Changes to a nanobody against a plasmid stabilization protein

The target is a plasmid stabilization protein from Campylobacterota, possibly one domain of it.

Target sequence: MNIEKSKDYERTFKRITKRYILTCENIESTIELFKTDSSNQKLQFKKIQCKHDKNRHSIRIPNTQYRILISIDENVAVLQCICDHDEYSMRNKRC

Starting nanobody, numbered sequentially along the chain: QVQLVESGGALVQPGGSLRLSCAASGFTFSLNNMRWYRQAPGKEREWVATIFHRDGVIAYEDSVKGRFTISRDDARNTVYLQMNSLKPEDTAVYYCAKRLSPSSGPNGPLSWGQGTQVTVSS

The predicted pose of the binder on its target:
Amino acid sequence: MNIEKSKDYERTFKRITKRYILTCENIESTIELFKTDSSNQKLQFKKIQCKHDKNRHSIRIPNTQYRILISIDENVAVLQCICDHDEYSMRNKRC
Amino acid sequence: QVQLVESGGALVQPGGSLRLSCAASGFTFSLNNMRWYRQAPGKEREWVATIFHRDGVIAYEDSVKGRFTISRDDARNTVYLQMNSLKPEDTAVYYCAKRLSPSSGPNGPLSWGQGTQVTVSS
């Protein structure tokens, strides 16, 4: 699995880590778990129905309310944001 | 009817450059990820690069990173592959492709072009 990061992901990562909401280690270990065991139940990996992004998925950062939105195409996964509940709901509404 | 037409393949010397084009029609180009594959004689078709439609994020196969650049022009329904510092190992038929149906999932079947021959030889 080839992991790529969007500009929105980088912006949300920077905001969340600079505000000490999550550590870099929390986020990066979640991504590593996804790469090695995407079916791990801690991730709650699921597909999201989205008209303009047919391969949108999400994973949960374990033991937090945060999710990472992901668009997957074959062997490439694009990390789209790190989202709390409200931002997650907003980004997936009418997407 | 989906059509993907590659062009720009040629014979070049090692260290040379080529720009491949893929003209697309028959689908909503701006809603589709586009990709390049290549197939060397006697080998399986291998992935080269993908460009995502939503945010323009790009991924490359390791052996072409830093040498190849994928790009897209949604106004012209065209995807490009700029190939620099070409090596004999880059000799292959190059194909552009898209997911046949976006709703079939990330590993669903692909629609293919006819291919364009790139030969790198001294």

All structures and shifts in binding here come from computation, not measurement.

The first mutant changes the binder's Phe52 to Ile in CDR2 and Gly105 to Ala in CDR3, and as a result predicted affinity decreases sharply. Phe52 lies against target Ser71, Asp73, Val76 and Val78, whereas Gly105 only grazes target Asn55. The mutant cannot be placed reliably. Losing a broad ring over those strand residues is a plausible cause, though the two changes are not separated.

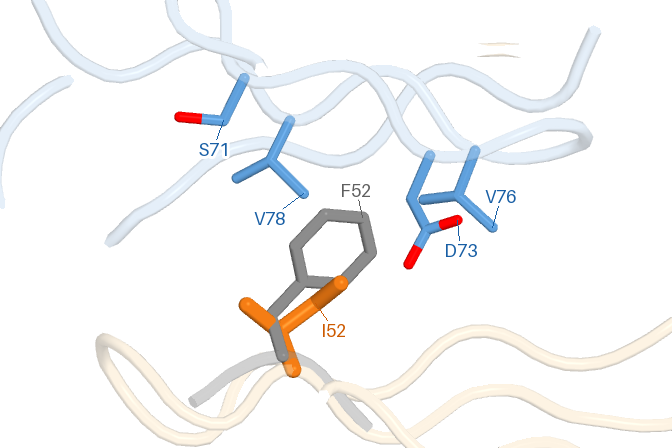
Phe52 to Ile beside target Ser71, Asp73, Val76 and Val78, with the old side chain gray, the new one orange and target residues blue. Throughout, dashed lines are the polar contacts of just the one model drawn; the text follows the consensus of the predictions, so the two can differ.

With Gly105 to Phe alone in place, the nanobody is expected to bind far worse. The glycine hardly reaches target Asn55, yet the mutant has no dependable binding mode. So faint a contact does not explain the loss.

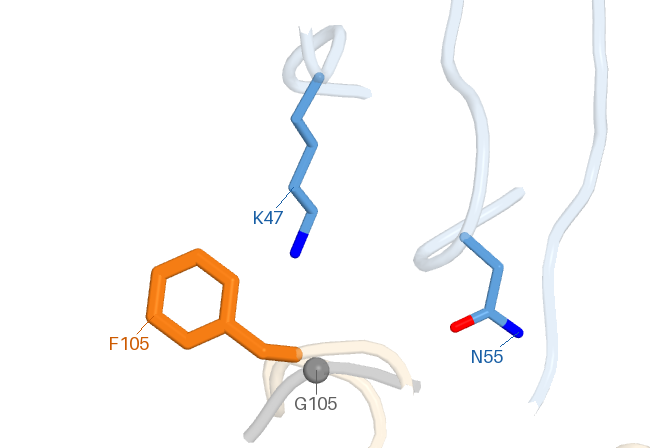
Gly105 to Phe near target Lys47 and Asn55.

Changing Asn33 to Tyr in CDR1 and Phe52 to Thr leaves a much weaker predicted binder. Asn33 hydrogen bonds to target Asp73, which Phe52 also touches. No convincing complex emerges, perhaps because tyrosine crowds the aspartate while threonine covers too little of the neighboring valines.

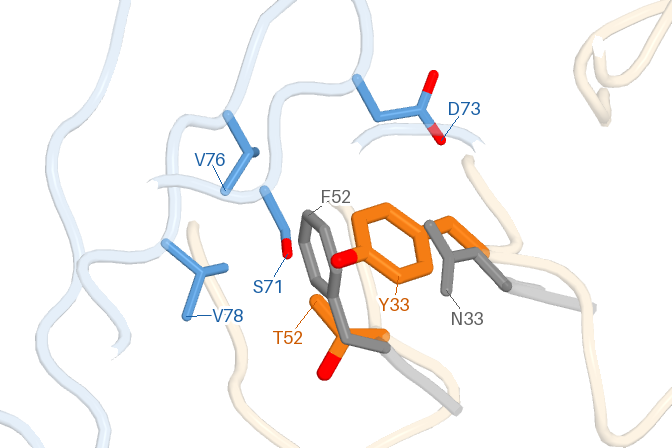
Asn33 to Tyr and Phe52 to Thr, with target Ser71, Asp73, Val76 and Val78.

With Leu31 to Asp in CDR1, computed affinity falls. The leucine rests on target His52, and in this setting the shorter, charged aspartate finds no steady partner. It probably gives up packing and gets nothing in exchange.

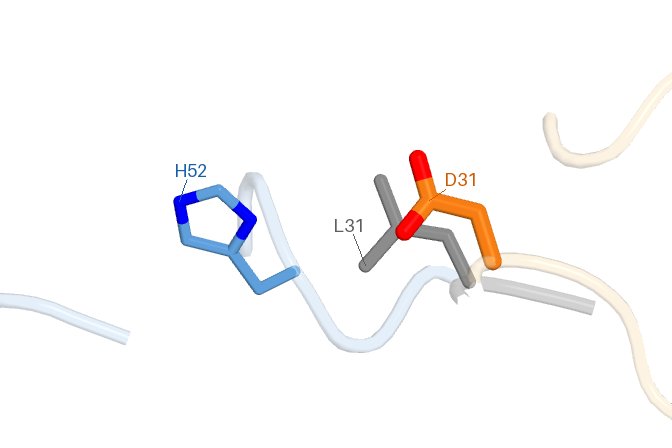
Leu31 to Asp beside target His52.

For Val57 to Tyr with Ala59 to Arg, both in CDR2, predicted binding goes far down. Val57 sits against target Glu4, Ser6 and Val78, and Ala59 against target Glu4 and Val76. Arginine could in principle pair with the glutamate, but the mutant finds no clear position, suggesting that one or both replacements are too bulky.

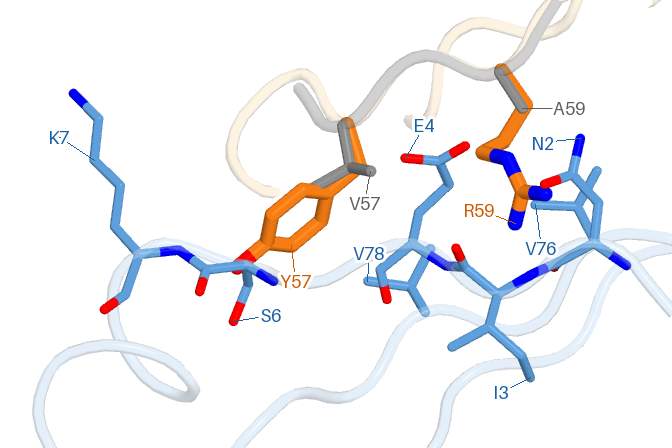
Val57 to Tyr and Ala59 to Arg, laid onto the working design's pose near target Glu4, Ser6, Val76 and Val78.

Following Ser103 to Tyr in CDR3, the modelled complex shows severely impaired binding. The serine merely brushes target Lys47, and the mutant's placement is too uncertain to say what tyrosine does. The contacts offer no explanation.

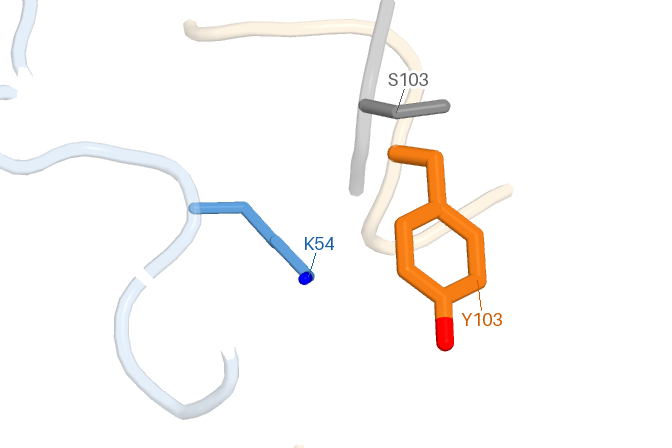
Ser103 to Tyr near target Lys54.

As a result of Leu31 to His, Phe52 to His and Arg54 to Trp, predicted affinity decreases steeply. Binder Arg54, in CDR2, leans on target Asp53 but lies near the like charge of target Arg56. Tryptophan would remove that repulsion, while the histidines put polar rings where Leu31 and Phe52 supply hydrophobic packing. There is no trustworthy structure, and the loss cannot be assigned to one change.

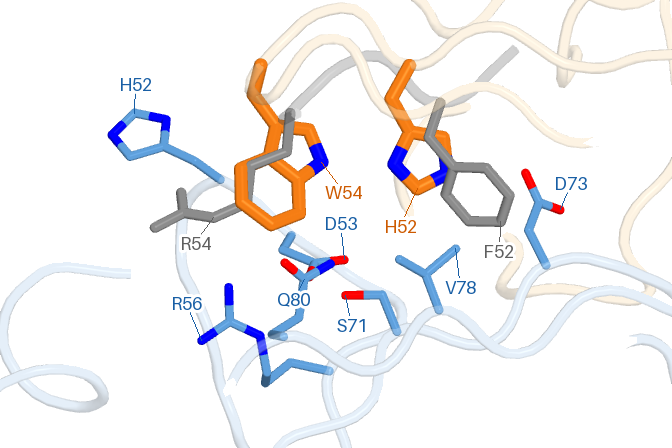
Arg54 to Trp and Phe52 to His, with target Asp53, Arg56, Ser71, Asp73 and Val78.

With Thr50 to Phe in CDR2, the nanobody is predicted to bind better. Threonine makes no lasting contact, whereas the ring reaches target Asp73 and Val76, apparently filling unused space. Binder Arg35 also gains a hydrogen bond to the Asp73 backbone. In exchange, binder Asn33 and Phe52 stop packing against Asp73, and framework Trp47 leaves Val76. This mutant replaces the starting nanobody as the working design.

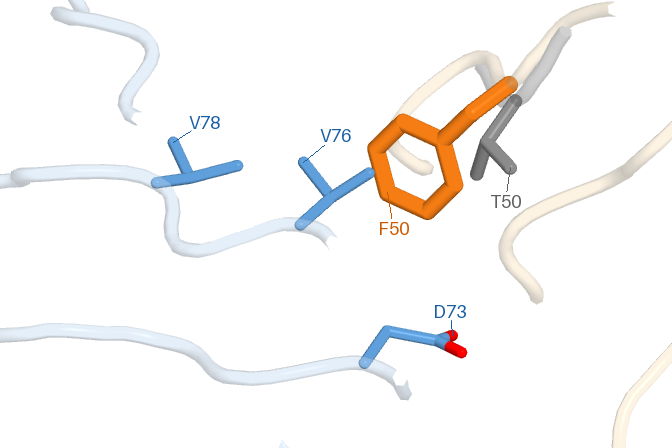
Thr50 to Phe beside target Asp73, Val76 and Val78.

Combining Ile58 to Val, Gly105 to Phe and Pro106 to Gln leaves a predicted binder about as good as the working design. Either residue at 58 only skims target Glu4, and Phe105 holds no steady contact. Pro106 in CDR3 sits on target Ile72 and Asp73 and shares a backbone hydrogen bond with Glu74, while glutamine keeps just a light touch on Glu74. The contacts do not explain why this costs so little. None of these changes is kept.

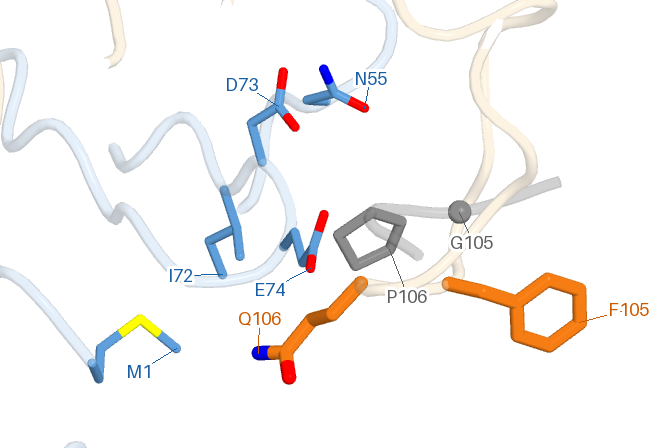
Pro106 to Gln and Gly105 to Phe, with target Asn55, Ile72, Asp73 and Glu74.

With Asn33 to Trp and Arg35 to Gln in CDR1, computed affinity falls a long way. Asn33 hydrogen bonds to target Asp73. Arg35 forms salt bridges with target Asp73 and Glu74 and hydrogen bonds to Asn75 and the Asp73 backbone. The mutant has no settled position, plausibly because a bulky indole and a neutral amide cannot sustain this network around an acidic turn.

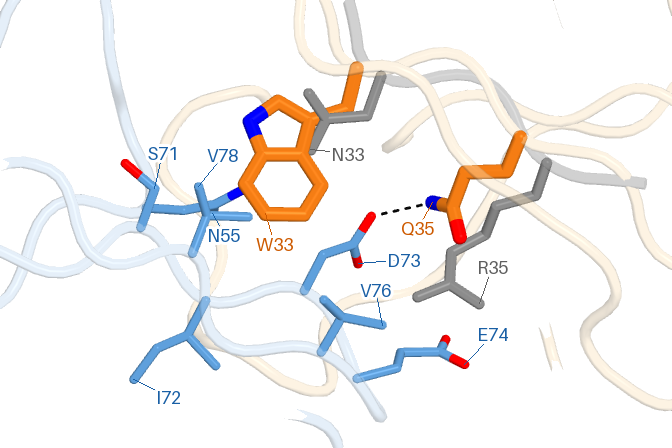
Asn33 to Trp and Arg35 to Gln around target Ser71, Ile72, Asp73 and Glu74.

For Ala59 to Ser with Gly105 to Phe, predicted binding goes up. Serine keeps alanine's packing against target Glu4 and Val76 and adds hydrogen bonds to Asn2 and Glu4. In the binder framework, the Tyr60 backbone now bonds to target Asn2, and Trp47 returns to Val76. Phe105, like the glycine, scarcely meets target Lys47 and Asn55. The new contacts cluster around the small hydroxyl side chain, although its effect is not isolated. Both changes enter the working design.

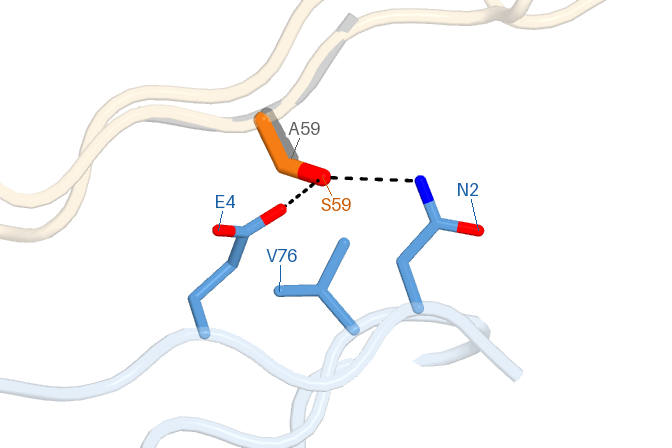
Ala59 to Ser beside target Asn2, Glu4 and Val76.

Following Phe52 to Trp and Ser59 to Asn, the modelled complex shows greatly impaired binding. Phe52 covers target Ser71 and Val78, and Ser59 bonds to target Asn2 and Glu4. Each replacement keeps the general chemistry but adds bulk, so the lack of a reliable fit may mean that space is tight at one or both sites.

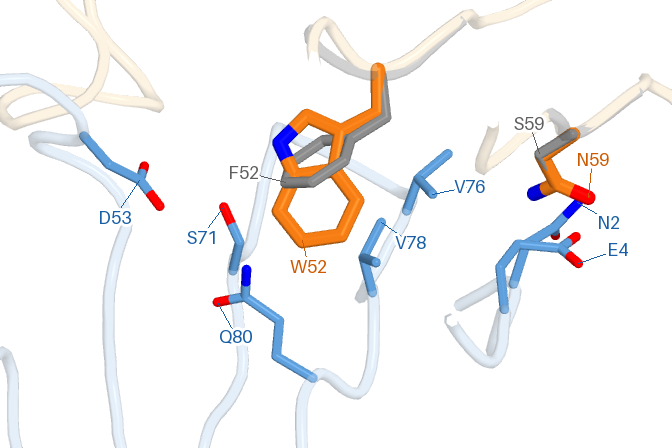
Ser59 to Asn and Phe52 to Trp, laid onto the working design's pose near target Asn2, Glu4, Ser71 and Val78.

Changing Phe50 to Trp and Phe105 to Thr leaves a weaker predicted binder. Tryptophan keeps the packing against target Asp73, Val76 and Val78 and adds a hydrogen bond to Asp73, while position 105 stays peripheral. However, binder Arg35 loses its hydrogen bonds to target Asn75 and the Asp73 backbone, and binder Trp47 leaves target Asn2. The larger ring may disturb its neighbors, though the threonine could also contribute.

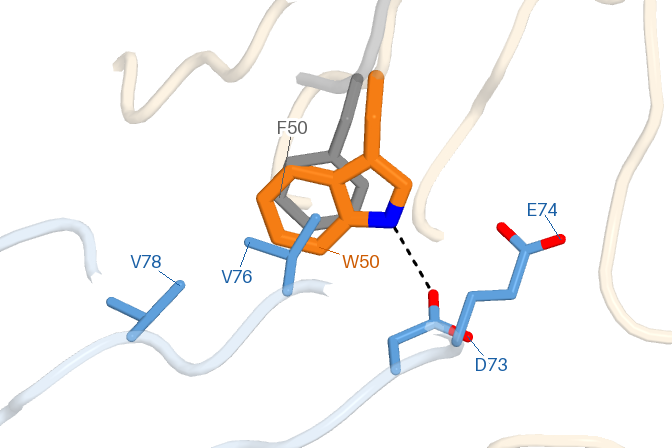
Phe50 to Trp beside target Asp73, Glu74, Val76 and Val78.

With Leu31 to Asp, Asn32 to Tyr and Ile58 to Lys, computed affinity rises. Where leucine simply rests on target His52, Asp31 also hydrogen bonds to it and forms a salt bridge with target Lys54. Tyr32 replaces an unengaged asparagine and lies against that lysine, as Phe105 now does. Position 58 still hardly meets target Glu4. Binder Phe52 gains target Gln80, while binder Tyr37 loses its bond to target Glu74. Asp31 alone is unfavorable in the starting nanobody, so its fit to this basic loop seems to depend on the surrounding changes. All three join the working design.

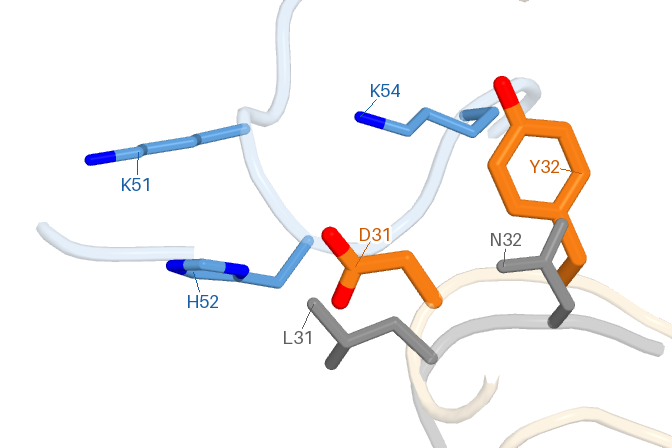
Leu31 to Asp and Asn32 to Tyr beside target Lys51, His52 and Lys54.

For Phe52 to Val alone, predicted binding goes sharply down. The ring spans target Ser71, Val78 and Gln80, whereas valine only just reaches Val78. Binder Asp31 also loses its polar links to target His52 and Lys54, and Arg35 its bond to the target Asp73 backbone, although Tyr37 regains target Glu74. The ring thus appears to help seat CDR1 as well as bury surface itself.

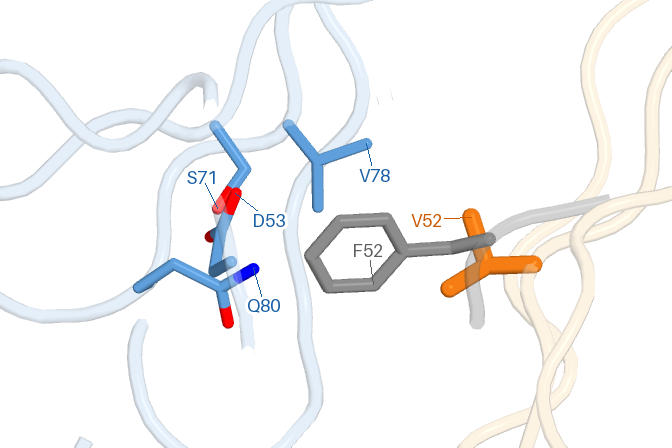
Phe52 to Val with target Asp53, Ser71, Val78 and Gln80.

Following Arg54 to Gly and Ser59 to Arg, the modelled complex shows much poorer binding. Glycine removes the charge near target Arg56 but may loosen CDR2, and arginine replaces a compact hydrogen-bonding partner of target Asn2 and Glu4. No reliable arrangement is found. Crowding at 59 would agree with the earlier mutants, but is unproven.

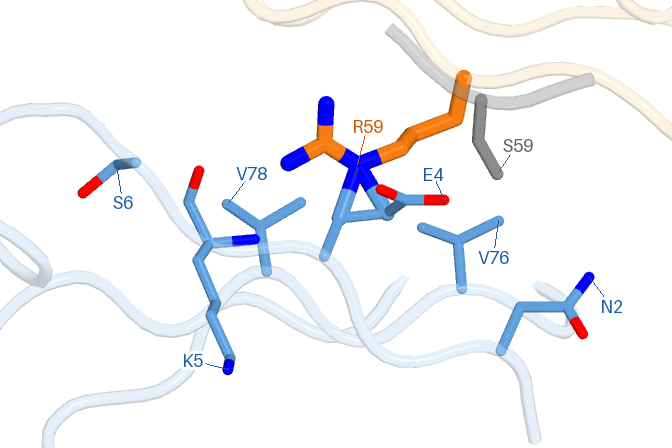
Ser59 to Arg near target Asn2, Glu4, Ser6, Val76 and Val78.

The best design carries Leu31 to Asp, Asn32 to Tyr, Thr50 to Phe, Ile58 to Lys, Ala59 to Ser and Gly105 to Phe. Its interface is confidently modelled, and it is predicted to bind far better than the starting nanobody.

Final sequence: QVQLVESGGALVQPGGSLRLSCAASGFTFSDYNMRWYRQAPGKEREWVAFIFHRDGVKSYEDSVKGRFTISRDDARNTVYLQMNSLKPEDTAVYYCAKRLSPSSFPNGPLSWGQGTQVTVSS

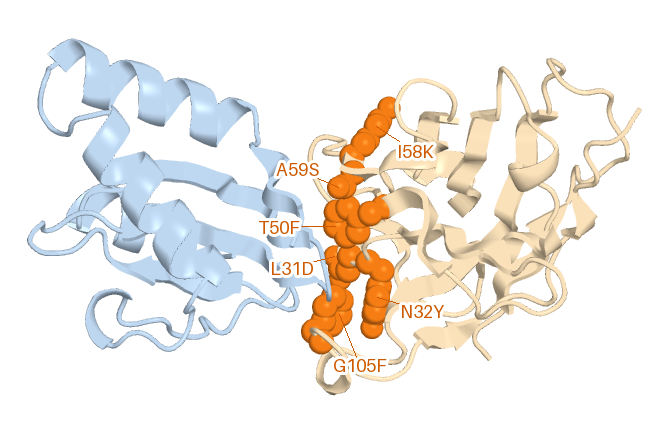
The whole final complex, with the target pale blue, the binder pale orange and side chains that differ from the start as orange spheres.

Against this target, the predictions favor phenylalanines at binder positions 50 and 52, covering the strand surface around target Val76 and Val78. They favor keeping polar and positive partners for target Asp73 and Glu74, supplied by binder Asn33, Arg35 and Arg99, though Arg99 is never varied. A small hydrogen-bonding residue at 59 suits target Asn2 and Glu4, and Asp31 accompanied by Tyr32 suits the target's His52 and Lys54 loop. Phe105 depends on context, and position 58 makes little contact.

The predictions argue against replacing Phe52, since every mutant that does so fares far worse, and against tyrosine at 103. They also disfavor added bulk at 33, 57 and 59, tryptophan at 50 and loss of the Arg35 charge, although that evidence comes only from combined changes.